# Residue replacements in a minibinder against a bacterial monooxygenase

The target is a bacterial antibiotic biosynthesis monooxygenase.

Target sequence: MIERQWKGTAHLSEADRYVAHLLEETFPQLKKIPGFSKATILRRETPAGVEFQVVTVWESLEAVKKFAGEGYDEAVVPEVVREMMVDYDETVVHYEIVREVHHA

Starting minibinder: SNNWRNFNPERLYAQLDELRQALVADGSRLADHVASVMAVVAKRGAEGTRRAFRRILRALRTLKKLIDRAPDASEGSKEMMARILARYEALD

The predicted pose of the binder on its target:
């Protein structure tokens, strides 16, 4: 299992619009890709605005490549999203999920 | 020339604060966007890297686009933003 993480800081007034964009445009496209598992939107307030961490989980790096291609470490940030952000990462970080512990 | 090492984040911060005050006087909500960019300048300016400079410049480019399109920003504020961006574009 692979965890893919991207970080961007939205202007305070754009934060709800960005969440709507993820739920209405971005995540529906991910759900169509074999090997997509889940998405999590994390947020916190900072002096520069609302910092988001967008976390997606995939069965394998090959599943990630079906979405992002061979340049999967590069962030593709649409113009509409760039205008919502005061700061954001040009790259995406991938981790291998070694273990998850669930409350039983 | 590519003189990003001459970038002075304290000067940019002060220029943005003047722009923010002009936008407050205009009644424009973009004053808050300028304040957000000022917070990025304070944080990233201390890093002293070309990458930090380029992220700040990217934020200035986006801010100029937003101000130019804003019907509630005065021509004076739009001109201030244009001068700020031009100064730091020249360092890239």
């Amino acid at each position: 299992m692979i965890e893919r993480q991207w970080k961007g800081t939205a202007h305070l007034s754009e934060a709800d619009r960005y969440v709507a964009h993820l739920l209405e445009e971005t995540f529906p496209q991910l759900k169509k890709i074999p090997g997509f598992s889940k998405a999590t939107i994390l947020r916190r307030e900072t002096p520069a605005g609302v910092e988001f961490q967008v976390v997606t989980v995939w069965e394998s790096l090959e599943a990630v490549k079906k979405f992002a291609g061979e340049g999967y470490d590069e962030a593709v940030v649409p113009e509409v999203v760039r205008e919502m952000m005061v700061d954001y990462d040009e790259t995406v970080v991938h981790y291998e999920i070694v273990r998850e512990v669930h409350h039983a | 020339s590519n003189n990003w090492r001459n970038f002075n984040p304290e000067r940019l911060y002060a220029q943005l604060d003047e722009l923010r005050q002009a936008l407050v006087a205009d009644g424009s909500r973009l004053a808050d966007h300028v304040a957000s960019v000022m917070a990025v300048v304070a944080k990233r300016g201390a890093e002293g890297t070309r990458r930090a400079f380029r992220r700040i410049l990217r934020a200035l480019r986006t801010l100029k686009k937003l101000i130019d399109r804003a019907p509630d920003a005065s021509e004076g504020s739009k001109e201030m933003m244009a001068r700020i961006l031009a100064r730091y574009e020249a360092l890239d």

All structures and binding changes here are computational predictions, not experimental observations.

## L30M/A52G/R87E

Against the starting design, our initial reference, L30M/A52G/R87E is predicted to diminish binding sharply. These binder positions, in helices 2, 3 and 4 respectively, make no steady contact with the target before or after. Binder V37 loses its contact with target V86, but that hardly explains so large a drop.

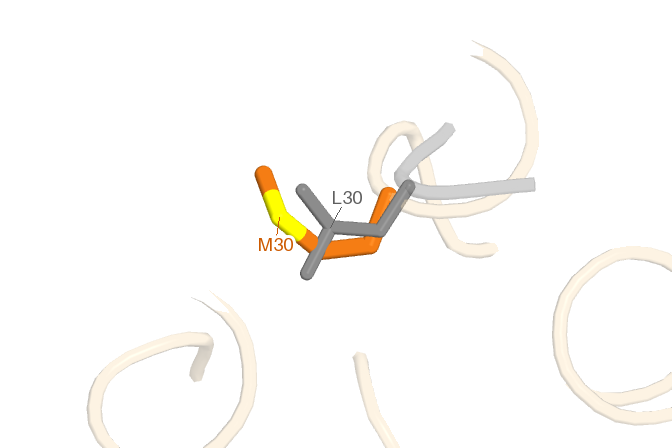
L30M, with no target residue near enough to draw; close-ups show old side chains in gray, new ones in orange and target residues in blue. Throughout, dashed lines are the polar contacts of just the one model drawn; the discussion ignores those that don't recur across predictions.

## H33F

The predicted effect of H33F is strongly negative. In the reference, this helix 2 histidine rests against target H11 and hydrogen-bonds to target S13. Phenylalanine keeps a ring but cannot form that bond. The candidate has no reliable placement on the target, so the cause remains uncertain.

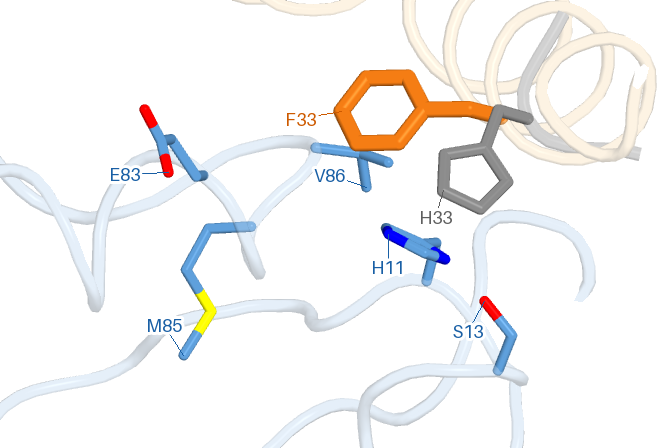
H33F beside target H11, S13 and V86.

## S36N

With S36N, the modelled interaction gets much weaker. Binder S36, in helix 2, hydrogen-bonds to the backbone of target A48 and touches V86. Asparagine is also polar but may be too large for this spot, although no dependable complex emerges to show it.

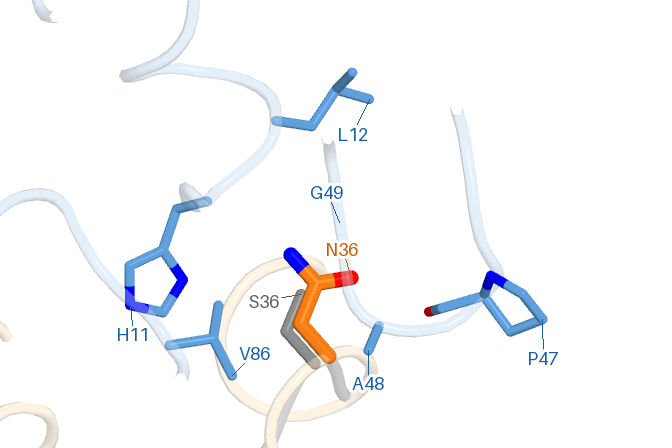
S36N near target P47, A48 and V86.

## S36L/V37M

S36L/V37M is expected to be a far weaker binder. Both helix 2 residues originally touch target V86. Leucine gives up the serine's hydrogen bond to target A48, and both replacements add bulk. Crowding is plausible, but the binding geometry is unresolved and neither replacement can be singled out.

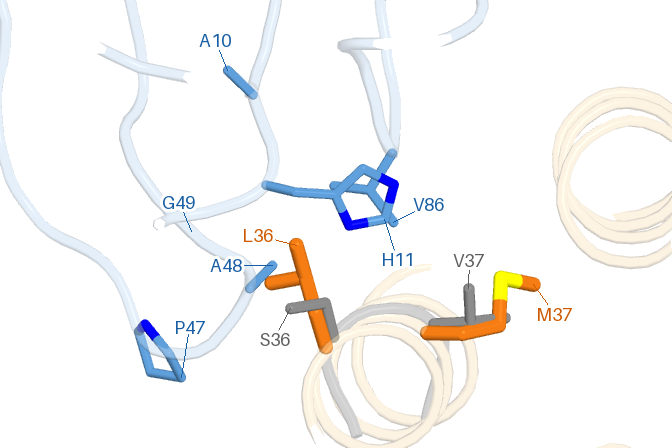
S36L/V37M, laid onto the reference pose, near target H11, A48 and V86.

## V40T/R69K

V40T/R69K is predicted to diminish binding greatly. Binder V40, in helix 2, lies against target V86 and D87, while R69, in helix 3, forms a salt bridge with target E83. Threonine puts a hydroxyl into a partly nonpolar contact, and lysine keeps the charge with less reach. Either could matter, and the candidate's placement is uncertain.

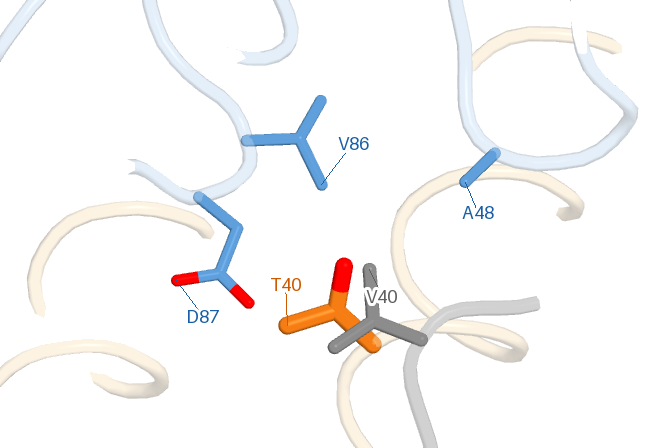
V40T beside target A48, V86 and D87.

## H33S/L66G

For H33S/L66G, the predicted effect is heavily negative, with no trustworthy bound arrangement. Serine removes the ring that meets target H11. Binder L66 only grazes target E83, but glycine there may loosen helix 3.

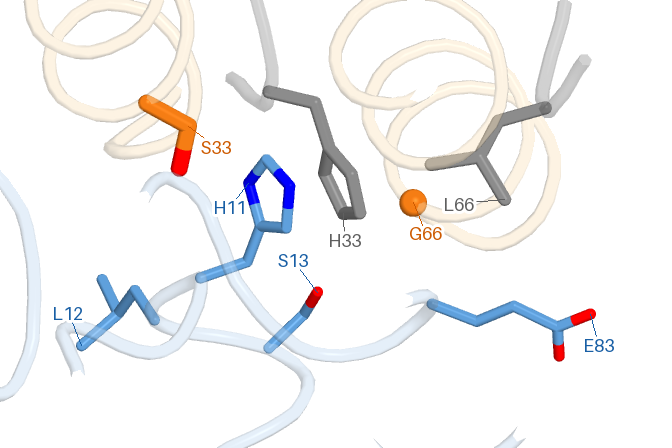
H33S/L66G with target H11, S13 and E83.

## H33F/R51D

H33F/R51D is predicted to boost binding and becomes the reference. Binder F33 gives up the hydrogen bond to target S13, keeps the contact with H11 and reaches the nonpolar V86. Elsewhere, binder S36 and V37 lose contact with target V86, and binder R58 loses its salt bridge to target D87.

Since H33F alone fares badly, R51D makes the difference in this pairing. Yet neither arginine nor aspartate at this helix 3 position steadily touches the target. Its effect may be indirect, perhaps through the binder's own charge balance.

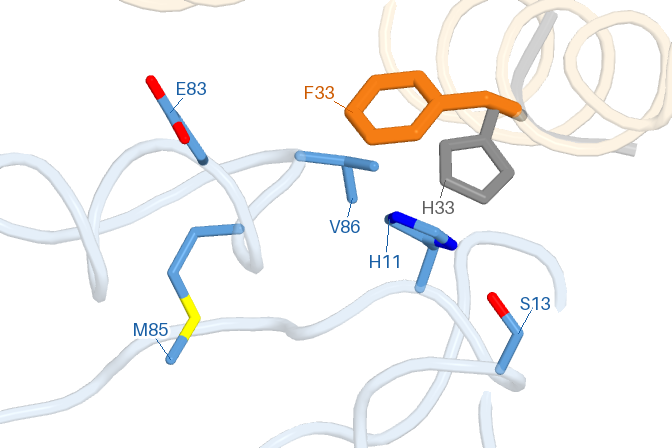
H33F, from the H33F/R51D candidate, near target H11, S13 and V86.

## R55K/K65D/L66I

The modelled interaction gets far weaker with R55K/K65D/L66I, all in helix 3, and no pose is well supported. In the reference, binder R55 bridges target D87 and D89 and hydrogen-bonds to the Y88 backbone, a network that lysine may struggle to span. K65D turns the partner of target E79 into a like charge. L66I adds a branch close to the backbone at a marginal contact with target E83.

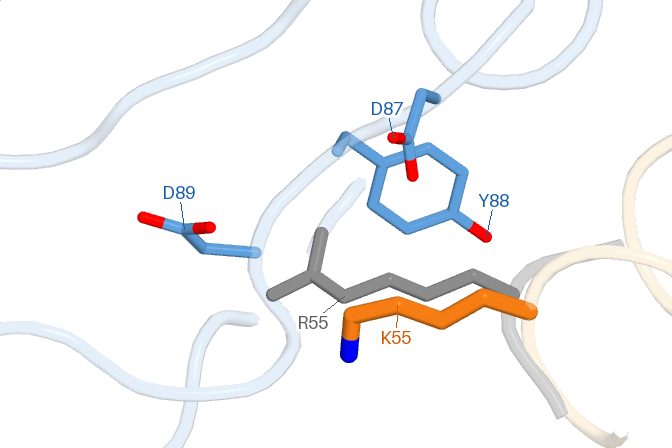
R55K facing target D87, Y88 and D89.

## F33W/R44V/K65N

F33W/R44V/K65N is expected to be a much weaker binder, and its position on the target is unclear. Tryptophan enlarges the ring beside target H11 and V86. The other replacements remove positive charges: R44, in helix 2, pairs with target D87, and K65 with target E79. Losing those salt bridges is a plausible cause.

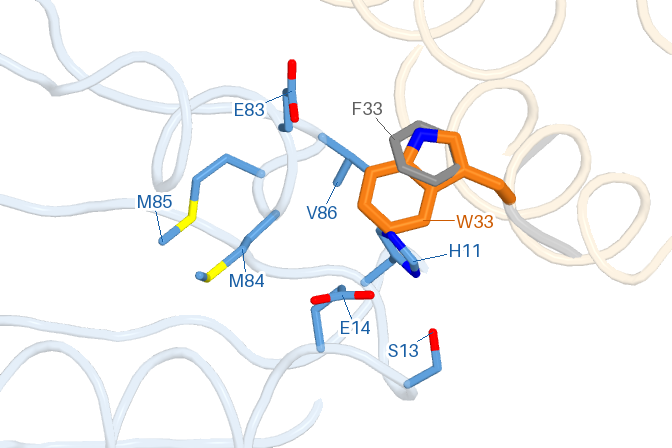
F33W, laid onto the reference pose, near target H11, M84, M85 and V86.

## F33M/R55S/R69M

A large negative effect is predicted for F33M/R55S/R69M, which yields no credible complex. Methionine substitutes a flexible chain for the ring at target H11. Binder S55 and M69 cannot supply the arginines' salt bridges to target D87, D89 and E83, so these acids probably lose partners.

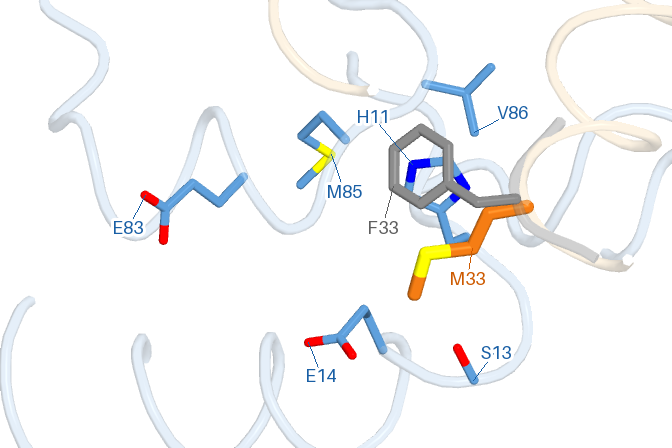
F33M near target H11, E14 and V86.

## P71D

With P71D, the modelled interaction gets stronger, and this candidate is the new reference, retaining H33F/R51D. The position lies in the loop after helix 3, and neither residue has a steady target contact. Aspartate might let the loop relax, but the contacts do not explain the gain.

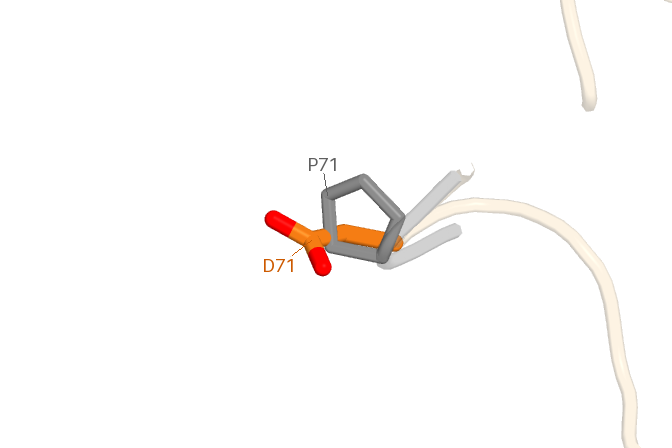
P71D, with no target residue close enough to draw.

## R58Y/K65H/R69E

R58Y/K65H/R69E is predicted to diminish binding severely, leaving the pose undetermined. Binder R58, in helix 3, lies against target Y88, hydrogen-bonds to its backbone and bridges E90. Tyrosine lacks that charge, histidine is a shorter and mostly neutral partner for target E79, and E69 would face the like-charged target E83. Together they probably spoil the match to this acidic surface.

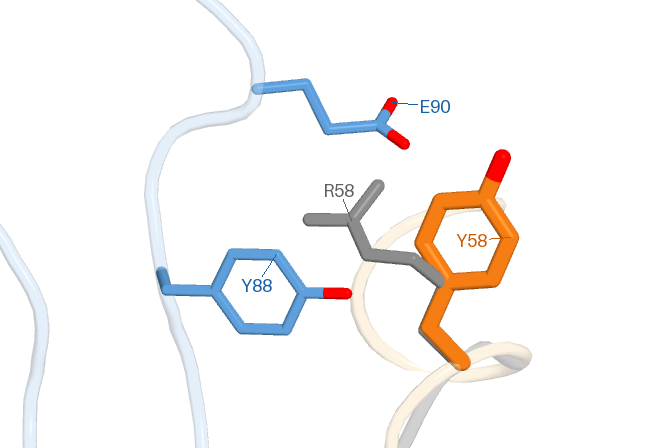
R58Y, laid onto the reference pose, beside target Y88 and E90.

## L30M/K43L/A52G

The predicted effect of L30M/K43L/A52G is positive, and all three replacements join the reference. None of these positions, including 43 in helix 2, steadily contacts the target before or after. Binder R29 gains a salt bridge to target E14, while R58 loses its close packing with target E90, suggesting a small repositioning.

L30M and A52G also appear in the unfavorable candidate with R87E. Both the accompanying replacement and the background differ here, so K43L cannot take sole credit.

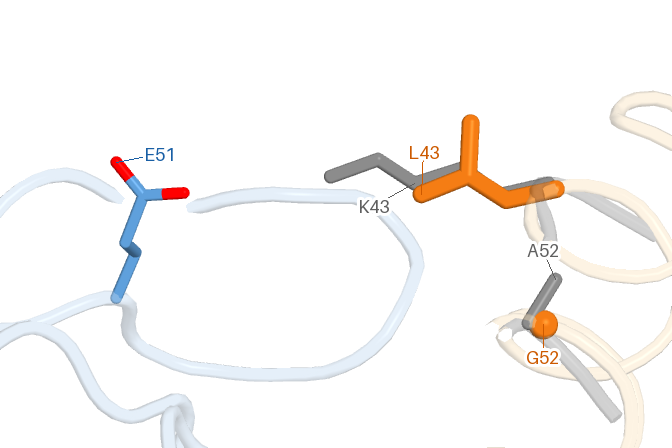
K43L/A52G with target E51.

## F33A/V40L

F33A/V40L is expected to be a weaker binder. In the current reference, F33 lies against target H11 and E14, whereas alanine only brushes H11. Binder L40 keeps the valine's contacts with target V86 and D87, and binder R55 gains packing against D87. However, the bridge from binder R29 to target E14 disappears, as do the contacts of binder S36 and V37 with target V86, which the reference has regained. The missing ring, the bulkier leucine or both may shift helix 2.

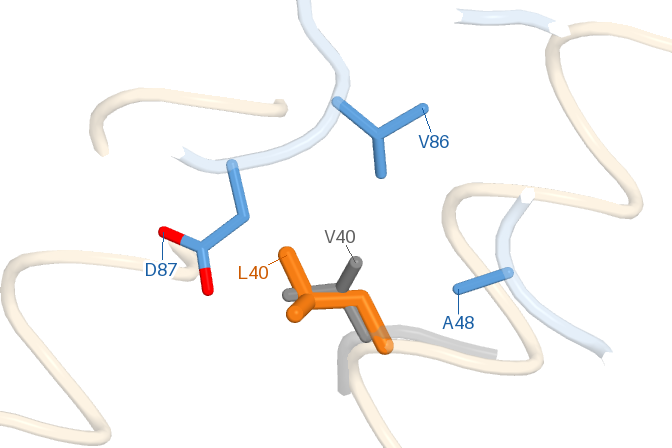
V40L beside target A48, V86 and D87.

## F33W/K65H

F33W/K65H leaves predicted binding essentially unchanged, so the reference stays. Binder W33 touches target H11, M84, M85 and V86 but leaves E14. Binder H65 hydrogen-bonds to and rests against target E83, replacing the lysine's salt bridges to E79 and E83.

The backbone of binder D32 gains a hydrogen bond to target H11, and binder R58 again lies against target E90. The R29 salt bridge and the contacts of binder S36 and V37 with target V86 are lost. Gains and losses seem to balance, suggesting that F33W and K65H are not by themselves behind the earlier large drops.

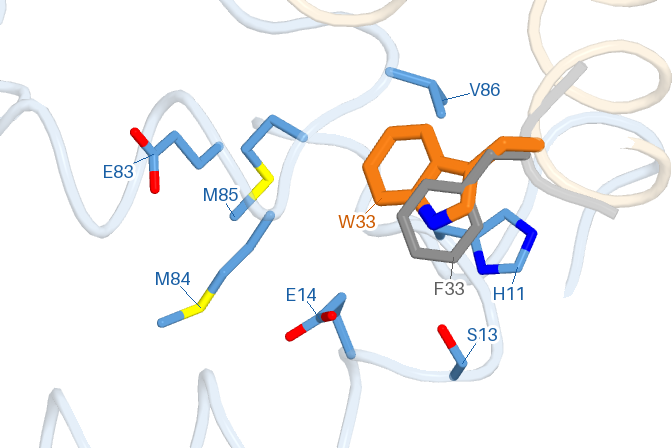
F33W near target H11, M84, M85 and V86.

## R55V/A59R

With R55V/A59R, the modelled interaction gets dramatically weaker, and no convincing pose is found. Valine cannot reproduce the bonds from binder R55 to target D87, Y88 and D89. Binder A59, also in helix 3, just skims target V86, where a long charged side chain may not fit.

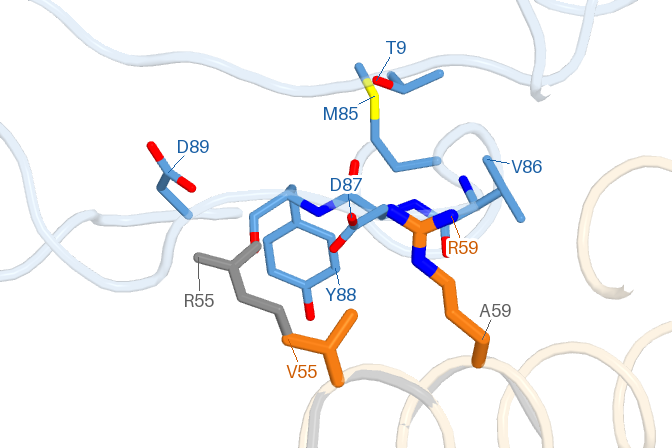
R55V/A59R, laid onto the reference pose, near target V86, D87, Y88 and D89.

## The final design

The best design carries L30M/H33F/K43L/R51D/A52G/P71D. It is expected to be a far stronger binder than the starting design, and its modelled interface is confident.

Final sequence: SNNWRNFNPERLYAQLDELRQALVADGSRMADFVASVMAVVALRGAEGTRDGFRRILRALRTLKKLIDRADDASEGSKEMMARILARYEALD

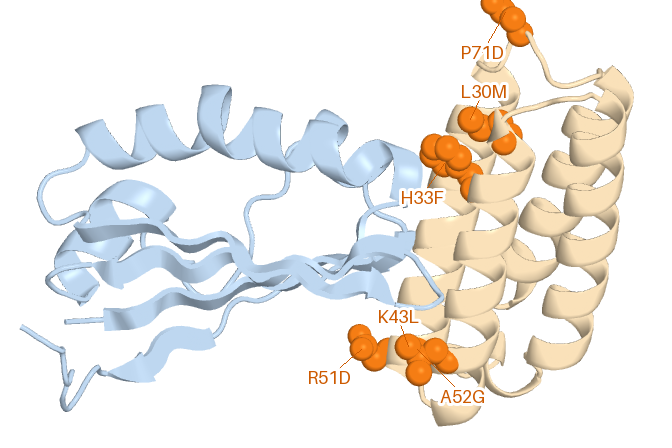
The final complex, with the target in pale blue, the binder in pale orange and side chains that differ from the start as orange spheres.

## What this target wants

The predictions favor positive side chains facing the target's acids. Binder R44, R55 and R58 meet target D87, D89 and E90, with R55 and R58 also bonding to the Y88 backbone. Binder K65 and R69 meet target E79 and E83, flanked by T62 and L66, and binder R29 reaches target E14. Every candidate replacing R44, R55, R58 or R69 fares much worse, though always alongside other replacements. Position 65 can accommodate histidine, at least with W33.

Along helix 2, the predictions favor compact residues: S36 for its hydrogen bond to the target A48 backbone, A39 against target P47 and A48, and V37 and V40 against target V86. Position 33 suits a ring beside target H11, although phenylalanine is favorable only in designs that also carry D51.

The modelled results argue against enlarging S36, removing the ring at 33, stripping the interface arginines or placing acids opposite target E79 and E83. Every improving candidate includes a replacement without steady target contact, so such positions deserve testing too, singly and in combination.